# Editing an antibody Fv against actinodefensin-associated protein B

An arginine set among other arginines and aspartates marks a highly charged helix on the target, actinodefensin-associated protein B. Nearby lies an acidic stretch that also holds a valine and a cysteine. The binder is an antibody Fv with a heavy and a light chain. All structures and binding changes here are computed predictions, not measurements.

Target sequence: MTAPARNPSGRFVLGPRVRLTWLPFGGAVLLNEKTLALAECVEEDAAVMGRLLAGERPDPGDPDVRRVVRDLLTSQWLVVTDEAK

Starting design: VH: QVQLQQSGPRLVRPSQTLSLTCAISGDSITKRSYAWSWIRQSPSRGLEWLGRTYLRFLWKNDYAVSVKSRITVNPDTSRNQFTLQLNSVTPEDTALYYCAREIRHFISATSSVIQYWGQGTLVTVSS VL: QSALTQPASVSGSPGQSITISCTGTSSNIGGGKYVNWYQQHPDKAPKVLLYENSERASGVSSRFSGSKSGNTASLTISGLQAEDQADYHCSSVDSNGEVVFGGGTKLTVL

The predicted pose of the binder on its target:
């Protein structure tokens, strides 16, 4: 279920049926419309997620970035596409 | 840099309320990435997380099931402090009590790191 | 009873490697929750050694390493030194968002 951490050509996108809402104080909420699972990202993690969704490559040397990428992929909030073609 | 300084009575009679205060220096209690918690330690039960308070839109609390009916954790933003109240204590509540700052980065159900601990207050519940 | 199971004690000689286990259930470690490790010297508050299974806190020696597989996490201390003699506590989060601890492990350096 987990996309590989190596991603030289793929991009991060929202998982299937996942909706993202940015919060006014900073932070974000993710909702899986199929399972009704809910996740809240605090300000710092939401910023990392926003940069990933904007196409920035994750910094493997930053433990906070590694954690955010790992958490979002393992729960399928984000997926990595093969759209690099 | 961040320091947590505890205060409060060290002897409490059974059936009364245990009350402790934790003063925060070098940080603000209103930072949303953190939660402010109480943990206790006894020889019979080891380390026991009791509860936390944290700010989202409004202040929220999570309490351990074992004490949920008796515990209140309150922030005091004007003094940059938070308190523990534990009602109806018995001698089984005798323990070394710590306040702490938890780091919460992604969804509260994934990780909570207790980064900074207060100095500890030994509270004895006895007649 | 502790939510996470640790051995009560472990011993080793200076220079050796030792491993302390921490076993949980599907509601915590086995459910994808991270494990943290705390070191506690006598008469002192615990302090974080490792967080998120394997990340070292600032200033923590690379002699300390961590791993997790299934329901079990491990703390490994290599090149054991006298100052490593302490209590070690594992911790995780359960499905209710509560912080849970192991019973603690007393490490004796012989």
């Amino acid at each position: 279920m987990t996309a590989p951490a190596r991603n030289p050509s793929g991009r991060f996108v929202l998982g299937p049926r996942v909706r993202l809402t940015w919060l006014p104080f900073g932070g974000a909420v993710l909702l899986n419309e199929k399972t009704l699972a809910l996740a809240e990202c605090v300000e710092e993690d939401a910023a990392v997620m926003g940069r990933l969704l904007a196409g920035e490559r994750p910094d493997p040397g930053d433990p906070d970035v590694r954690r955010v990428v790992r958490d979002l992929l393992t729960s399928q909030w984000l997926v990595v596409t093969d759209e690099a073609k | 840099q961040v320091q947590l300084q505890q205060s409060g009575p060290r002897l409490v009679r059974p059936s009364q309320t245990l009350s402790l205060t934790c003063a925060i220096s070098g940080d603000s209690i209103t930072k949303r990435s953190y939660a402010w918690s109480w943990i206790r330690q006894s020889p019979s039960r080891g380390l026991e997380w009791l509860g936390r308070t944290y700010l989202r839109f409004l202040w929220k609390n999570d309490y351990a099931v074992s004490v949920k009916s008796r515990i209140t954790v309150n922030p005091d933003t004007s003094r940059n402090q938070f308190t523990l109240q534990l009602n109806s204590v018995t001698p089984e509540d005798t323990a070394l009590y710590y306040c702490a700052r938890e780091i919460r980065h992604f969804i509260s159900a994934t990780s909570s790191v207790i980064q900074y601990w207060g100095q500890g207050t030994l509270v004895t519940v006895s007649s | 009873q502790s939510a996470l199971t640790q051995p009560a004690s472990v011993s080793g000689s200076p220079g050796q490697s030792i491993t302390i286990s921490c076993t949980g259930t599907s509601s915590n470690i086995g459910g994808g929750k991270y494990v943290n490790w705390y070191q506690q010297h006598p008469d002192k508050a615990p302090k974080v050694l490792l967080y998120e299974n394997s990340e070292r806190a600032s200033g923590v020696s690379s002699r300390f390493s961590g791993s997790k597989s299934g329901n079990t996490a491990s703390l490994t201390i290599s090149g054991l030194q006298a100052e490593d003699q302490a209590d070690y506590h594992c911790s995780s989060v359960d499905s209710n968002g509560e912080v849970v601890f192991g019973g603690g492990t007393k490490l004796t350096v012989l």

Numbering runs sequentially along each chain. Binder residues are marked heavy or light, and unmarked residues belong to the target. Each design is made from, and compared with, the best one so far, called the baseline. The starting Fv cannot be placed on the target with confidence.

## Design 1: heavy I103K

Heavy I103K, in CDR-H3, ranks better and becomes the baseline. The Fv now takes a defined position, with the lysine forming salt bridges to E44 and D64, although it also lies near the positive R67. A polar tip that reaches these charged groups probably suits the site better than isoleucine's hydrocarbon.

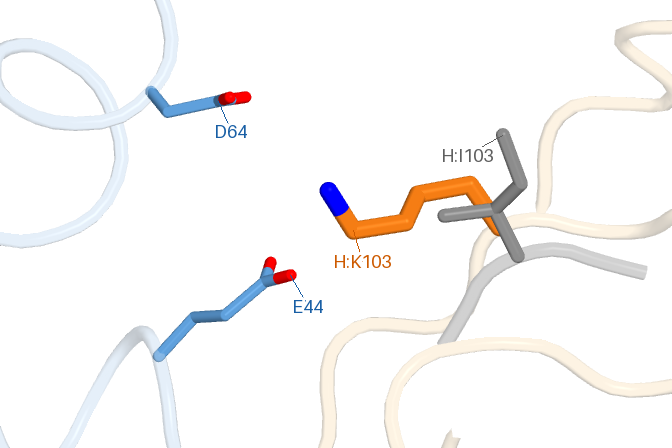
Heavy I103K, with the old side chain in gray, the new one in orange, and target E44 and D64 in blue. Only one of the repeated predictions is pictured each time, with dashes for its possible hydrogen bonds; the description keeps to bonds found in a majority of the models.

## Design 2: heavy H105Q and light Y34E

Heavy H105Q in CDR-H3 and light Y34E in CDR-L1 together come out ahead in the prediction, and both are kept. Light Y34 hydrogen-bonds to R70 and D71, whereas the glutamate forms salt bridges with R67 and R70. Heavy Q105 still rests against R67 but lacks the histidine's hydrogen bond. Elsewhere, heavy S108 and heavy T110 gain hydrogen bonds to R67, and heavy F57 leaves L23. Charge pairing with the arginines is a plausible cause, but this design does not separate the edits.

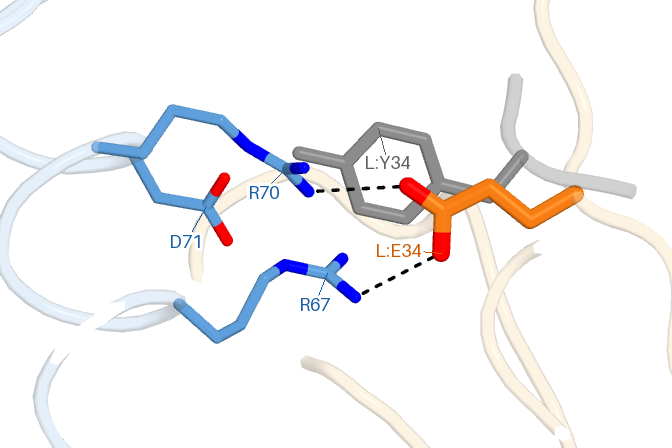
Light Y34E beside target R67, R70 and D71.

## Design 3: heavy R32K and light E52Y

Predicted binding is weaker with heavy R32K in CDR-H1 and light E52Y in CDR-L2, so the baseline stays. The lysine lies against V42 and E43 without the arginine's salt bridge to E43. The tyrosine contacts P63, D64 and R67 and hydrogen-bonds to D64, but gives up the glutamate's salt bridge to R67. R67 also loses its bonds to light E34, heavy S108 and heavy T110. The added packing apparently fails to replace these polar links, though either edit could be responsible.

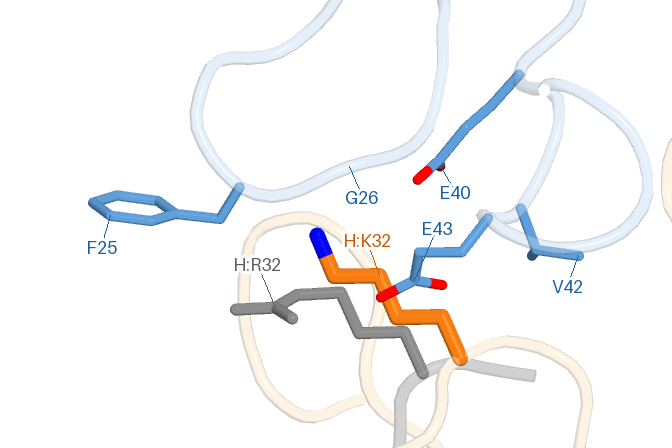
Heavy R32K with target F25, G26, E40, V42 and E43.

## Design 4: heavy S108D and S111D

The CDR-H3 pair heavy S108D and heavy S111D ranks far worse and is dropped. In the baseline, heavy S108 hydrogen-bonds to R67 and D71, while heavy S111 only grazes R67. With the aspartates, the Fv has no reliable placement. Repulsion between heavy D108 and D71 is one possible reason.

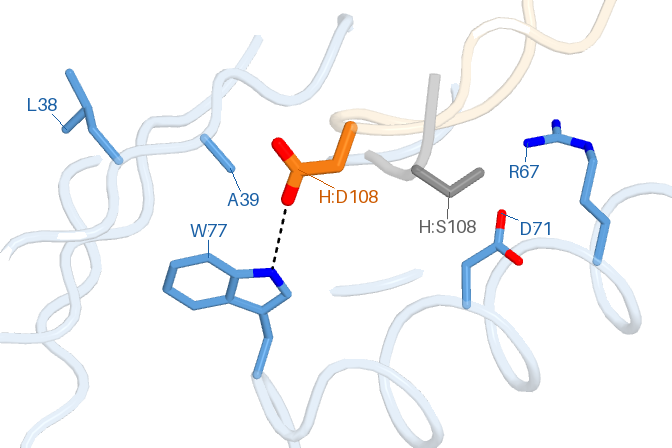
Heavy S108D with target L38, A39, R67, D71 and W77.

## Design 5: heavy F106Y and S108A

Heavy F106Y and heavy S108A, both in CDR-H3, have a positive predicted effect and join the baseline. The tyrosine lies against V42 as the phenylalanine does. The alanine trades the serine's hydrogen bonds to R67 and D71 for simple contact with D71. The serine hydroxyl thus seems dispensable, but the contacts do not explain the gain.

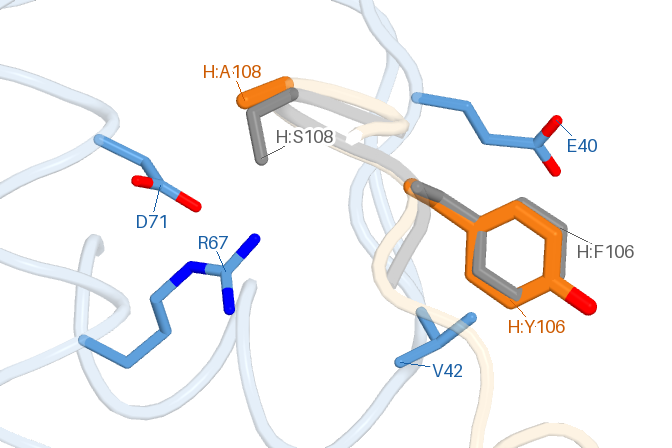
Heavy S108A and heavy F106Y with target E40, V42, R67 and D71.

## Design 6: light E34F

Light E34F, in CDR-L1, comes out behind in the prediction and is not kept. The ring rests on R70 but cannot make the glutamate's salt bridges to R67 and R70. Light E52 picks up a salt bridge to R70 and heavy F57 returns to L23, yet the lost charge appears to matter more.

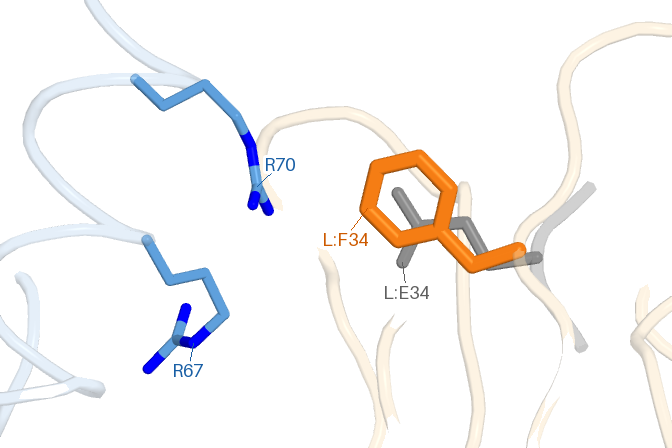
Light E34F beside target R67 and R70.

## Design 7: heavy R32W and Y106H

With heavy R32W in CDR-H1 and heavy Y106H in CDR-H3, predicted binding is much weaker, and neither is kept. In the baseline, heavy R32 contacts F25 and forms a salt bridge with E43, while heavy Y106 covers V42. The edited complex is too uncertain to read, so the loss cannot be assigned to either change.

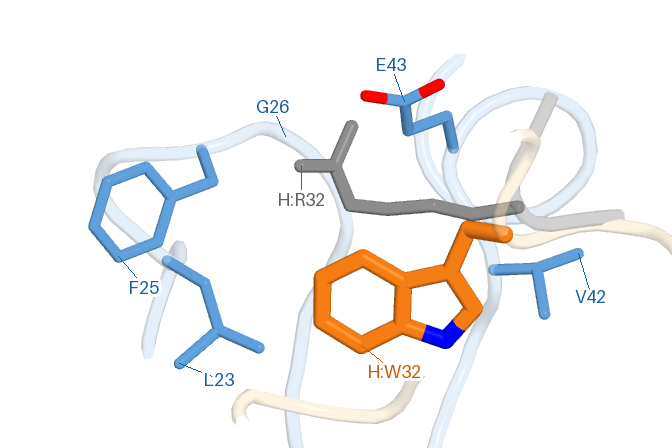
Heavy R32W with target L23, F25, G26, V42 and E43.

## Design 8: heavy I107M and light Y51M

Heavy I107M in CDR-H3 and the framework edit light Y51M rank far worse, leaving the baseline unchanged. Heavy I107 nestles among C41, D45, D71 and L72, whereas light Y51 merely brushes P63. No dependable binding position remains after the edits. A flexible methionine may fill the isoleucine's niche poorly, although the light edit could also contribute.

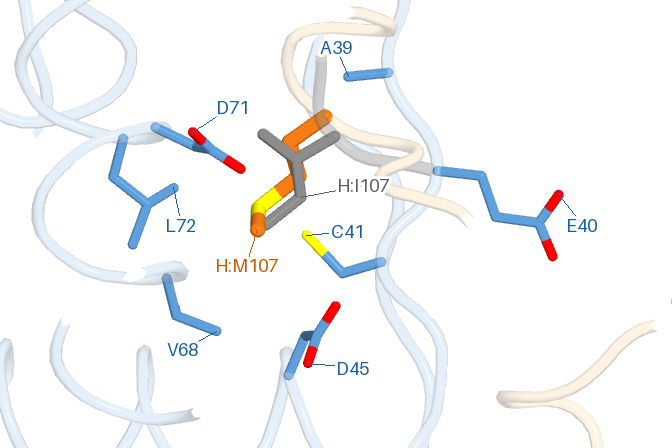
Heavy I107M among target residues including C41, D45, D71 and L72.

## Design 9: heavy K103N

The predicted effect of heavy K103N, in CDR-H3, is negative, so the lysine stays. Its salt bridge to E44 gives way to asparagine packing and hydrogen bonding with R67, and the Fv shifts. Heavy Y34 gains a hydrogen bond to D64 and heavy R32 meets V42. However, heavy S33 loses its hydrogen bond to E44, heavy R56 its salt bridge to E40, and heavy Q105 its contact with R67. On this baseline, the losses seem to outweigh the gains.

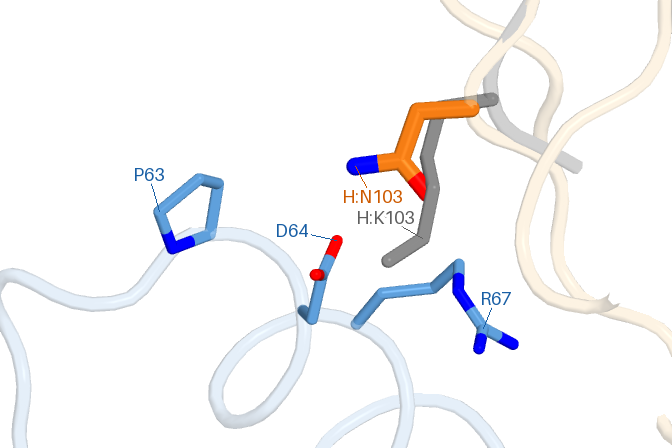
Heavy K103N with target P63, D64 and R67, the old binder laid onto the new pose.

## Design 10: heavy K103T

Heavy K103T falls far behind in the prediction and is discarded. The lysine that pairs with E44 is gone, and the Fv no longer docks convincingly. Threonine, like the original isoleucine, branches close to the backbone and may be unable to bring a polar group to the target.

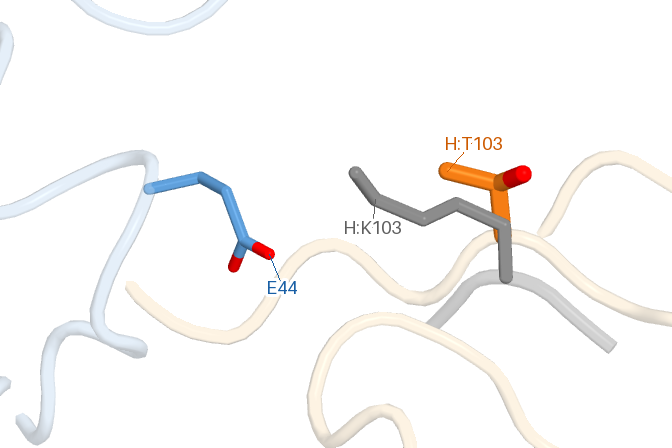
Heavy K103T beside target E44.

## Design 11: heavy R56Y

Heavy R56Y, in CDR-H2, ranks worse and is set aside. Both side chains lie against E40, but only arginine forms a salt bridge with it. This suggests that the charge adds something that contact alone does not.

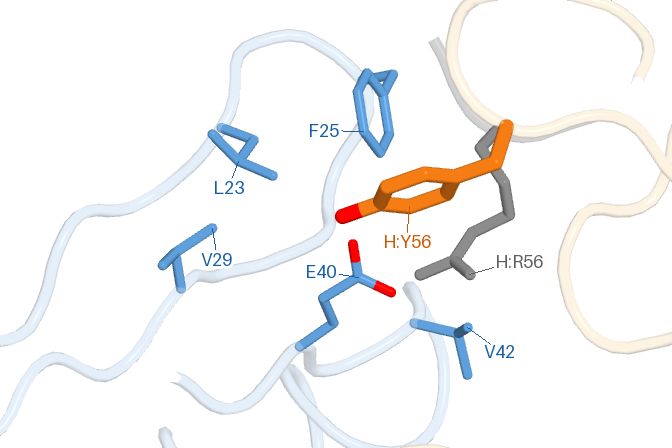
Heavy R56Y with target L23, F25, V29, E40 and V42.

## Design 12: heavy Y34K and light G97N

Predicted binding is stronger with heavy Y34K in CDR-H1 and light G97N in CDR-L3, and both carry forward. Heavy Y34 has no lasting target contact, and the lysine only just reaches E44. Light position 97 makes no steady contact in either form. Elsewhere, heavy K103 gains a salt bridge to D64 and heavy F57 meets L23. The benefit may be indirect, and neither edit can be credited alone.

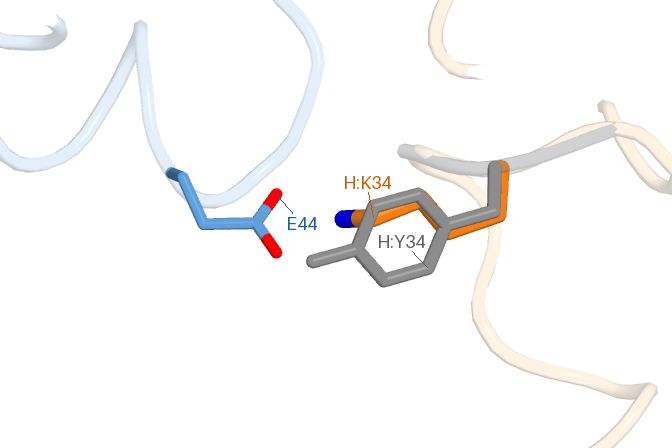
Heavy Y34K beside target E44.

## Design 13: light E34F

On the updated baseline, light E34F has a strongly negative predicted effect, and the glutamate stays. Salt bridges to R67 and R70 again give way to ring contact with R70, and light E52 again pairs with R70. In addition, heavy K103 now sits near the like-charged R67, heavy T110 loses its hydrogen bond to R67, and heavy R56 loses its packing against E40. These extra changes may explain the larger penalty.

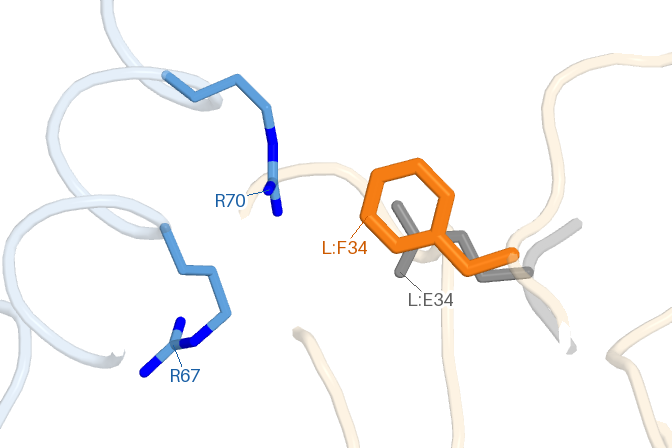
Light E34F with target R67 and R70.

## Design 14: heavy Q105H

Heavy Q105H restores the starting CDR-H3 residue and ranks worse, so glutamine is retained. Either side chain rests against R67. Heavy A108 gains a backbone hydrogen bond to R67, while heavy R32 parts from F25. The single edit shows that glutamine is favored in this setting, though the contacts offer no clear reason.

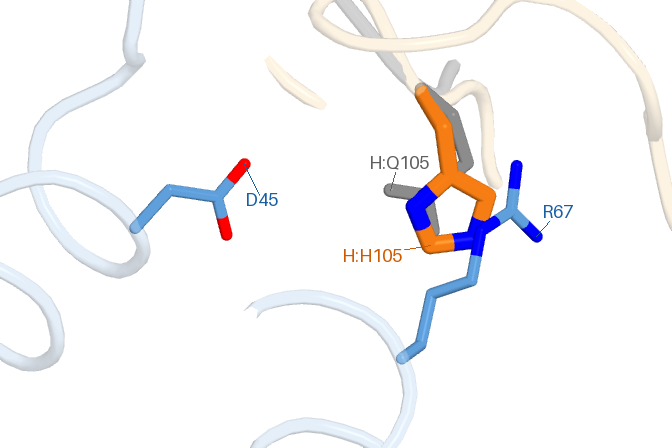
Heavy Q105H beside target D45 and R67.

## Design 15: heavy R32W and F57A

Heavy R32W in CDR-H1 with heavy F57A in CDR-H2 comes out far behind in the prediction and is dropped. The tryptophan only skims L23, F25, G26 and V42, in place of the arginine's packing against F25 and salt bridge to E43. The alanine loses the phenylalanine's contact with L23. Both designs containing heavy W32 fare very poorly, which casts suspicion on it, but neither tests it alone.

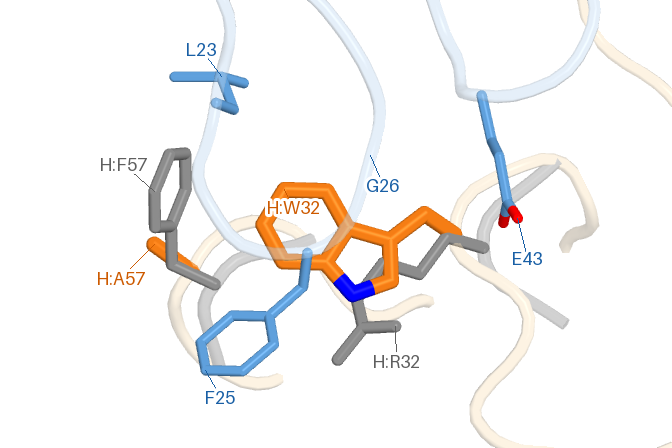
Heavy R32W and heavy F57A with target L23, F25, G26 and E43.

## Design 16: heavy K103N

Heavy K103N, made on the current baseline, ranks better and is kept. The lysine's salt bridge to D64 is replaced by asparagine packing and hydrogen bonding with R67. The Fv shifts, and heavy K34 takes over the salt bridge to D64, despite lying near R67. Heavy R32 moves from F25 to V42, while heavy S33 leaves V42 and heavy R56 leaves E40.

The same edit ranks worse in design 9, and the two backgrounds differ only by heavy Y34K and light G97N. A likely reading is that heavy K34 now supplies the positive charge, freeing heavy position 103 to engage R67.

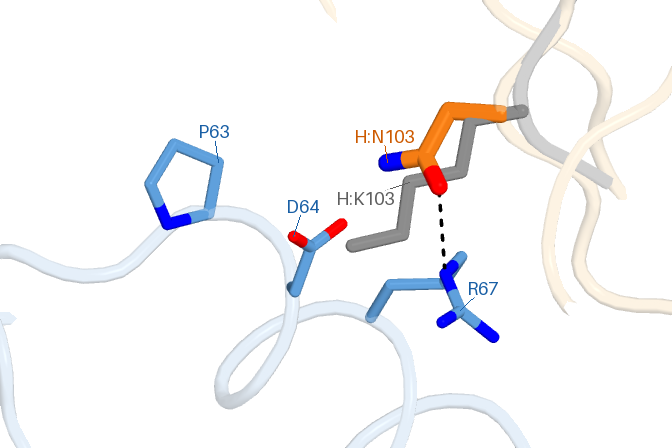
Heavy K103N near target P63, D64 and R67, with the old binder superimposed on the new pose.

## The best design

Design 16 is the overall best and ranks far better than the start, with a confidently predicted interface. It carries heavy Y34K, I103N, H105Q, F106Y and S108A, together with light Y34E and G97N.

Final design: VH: QVQLQQSGPRLVRPSQTLSLTCAISGDSITKRSKAWSWIRQSPSRGLEWLGRTYLRFLWKNDYAVSVKSRITVNPDTSRNQFTLQLNSVTPEDTALYYCARENRQYIAATSSVIQYWGQGTLVTVSS VL: QSALTQPASVSGSPGQSITISCTGTSSNIGGGKEVNWYQQHPDKAPKVLLYENSERASGVSSRFSGSKSGNTASLTISGLQAEDQADYHCSSVDSNNEVVFGGGTKLTVL

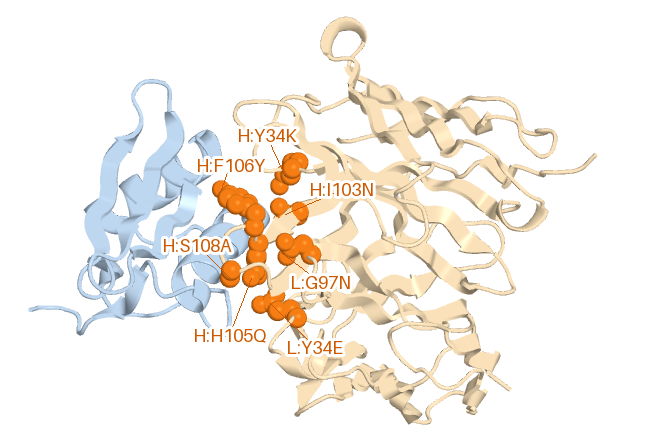
The whole final complex, with the target in pale blue, the binder in pale orange, and side chains that differ from the start as orange spheres.

## What the target wants from a binder

The predictions favor a CDR-H3 that spans from the charged helix to C41 and V42. Heavy N103 hydrogen-bonds to R67, heavy R104 adds a backbone hydrogen bond there, and heavy Q105 rests on D71. Heavy Y106 lies against V42 and D45, hydrogen-bonding to the V42 backbone and to D45. The branched, nonpolar heavy I107 meets C41 and D71, and the small heavy A108 fits against T74 and S75. Heavy positions 106 to 108 also hold D71 through backbone hydrogen bonds.

Around this loop, the predictions favor complementary charges. Light E34 pairs with R70, light E52 with R66 and R70, light E55 with R66, and heavy K34 with D64. Arginine remains the best residue tried at heavy positions 32 and 56, although in the final pose both lie against V42 instead of forming their earlier salt bridges.

Single edits argue against phenylalanine at light 34, tyrosine at heavy 56, histidine at heavy 105 and threonine at heavy 103. Paired edits warn, less specifically, against aspartates at heavy 108 and 111, tryptophan at heavy 32, and replacing heavy I107 or light E52. At heavy 103 the preference depends on context: asparagine ranks above lysine only in the background where another lysine can pair with D64.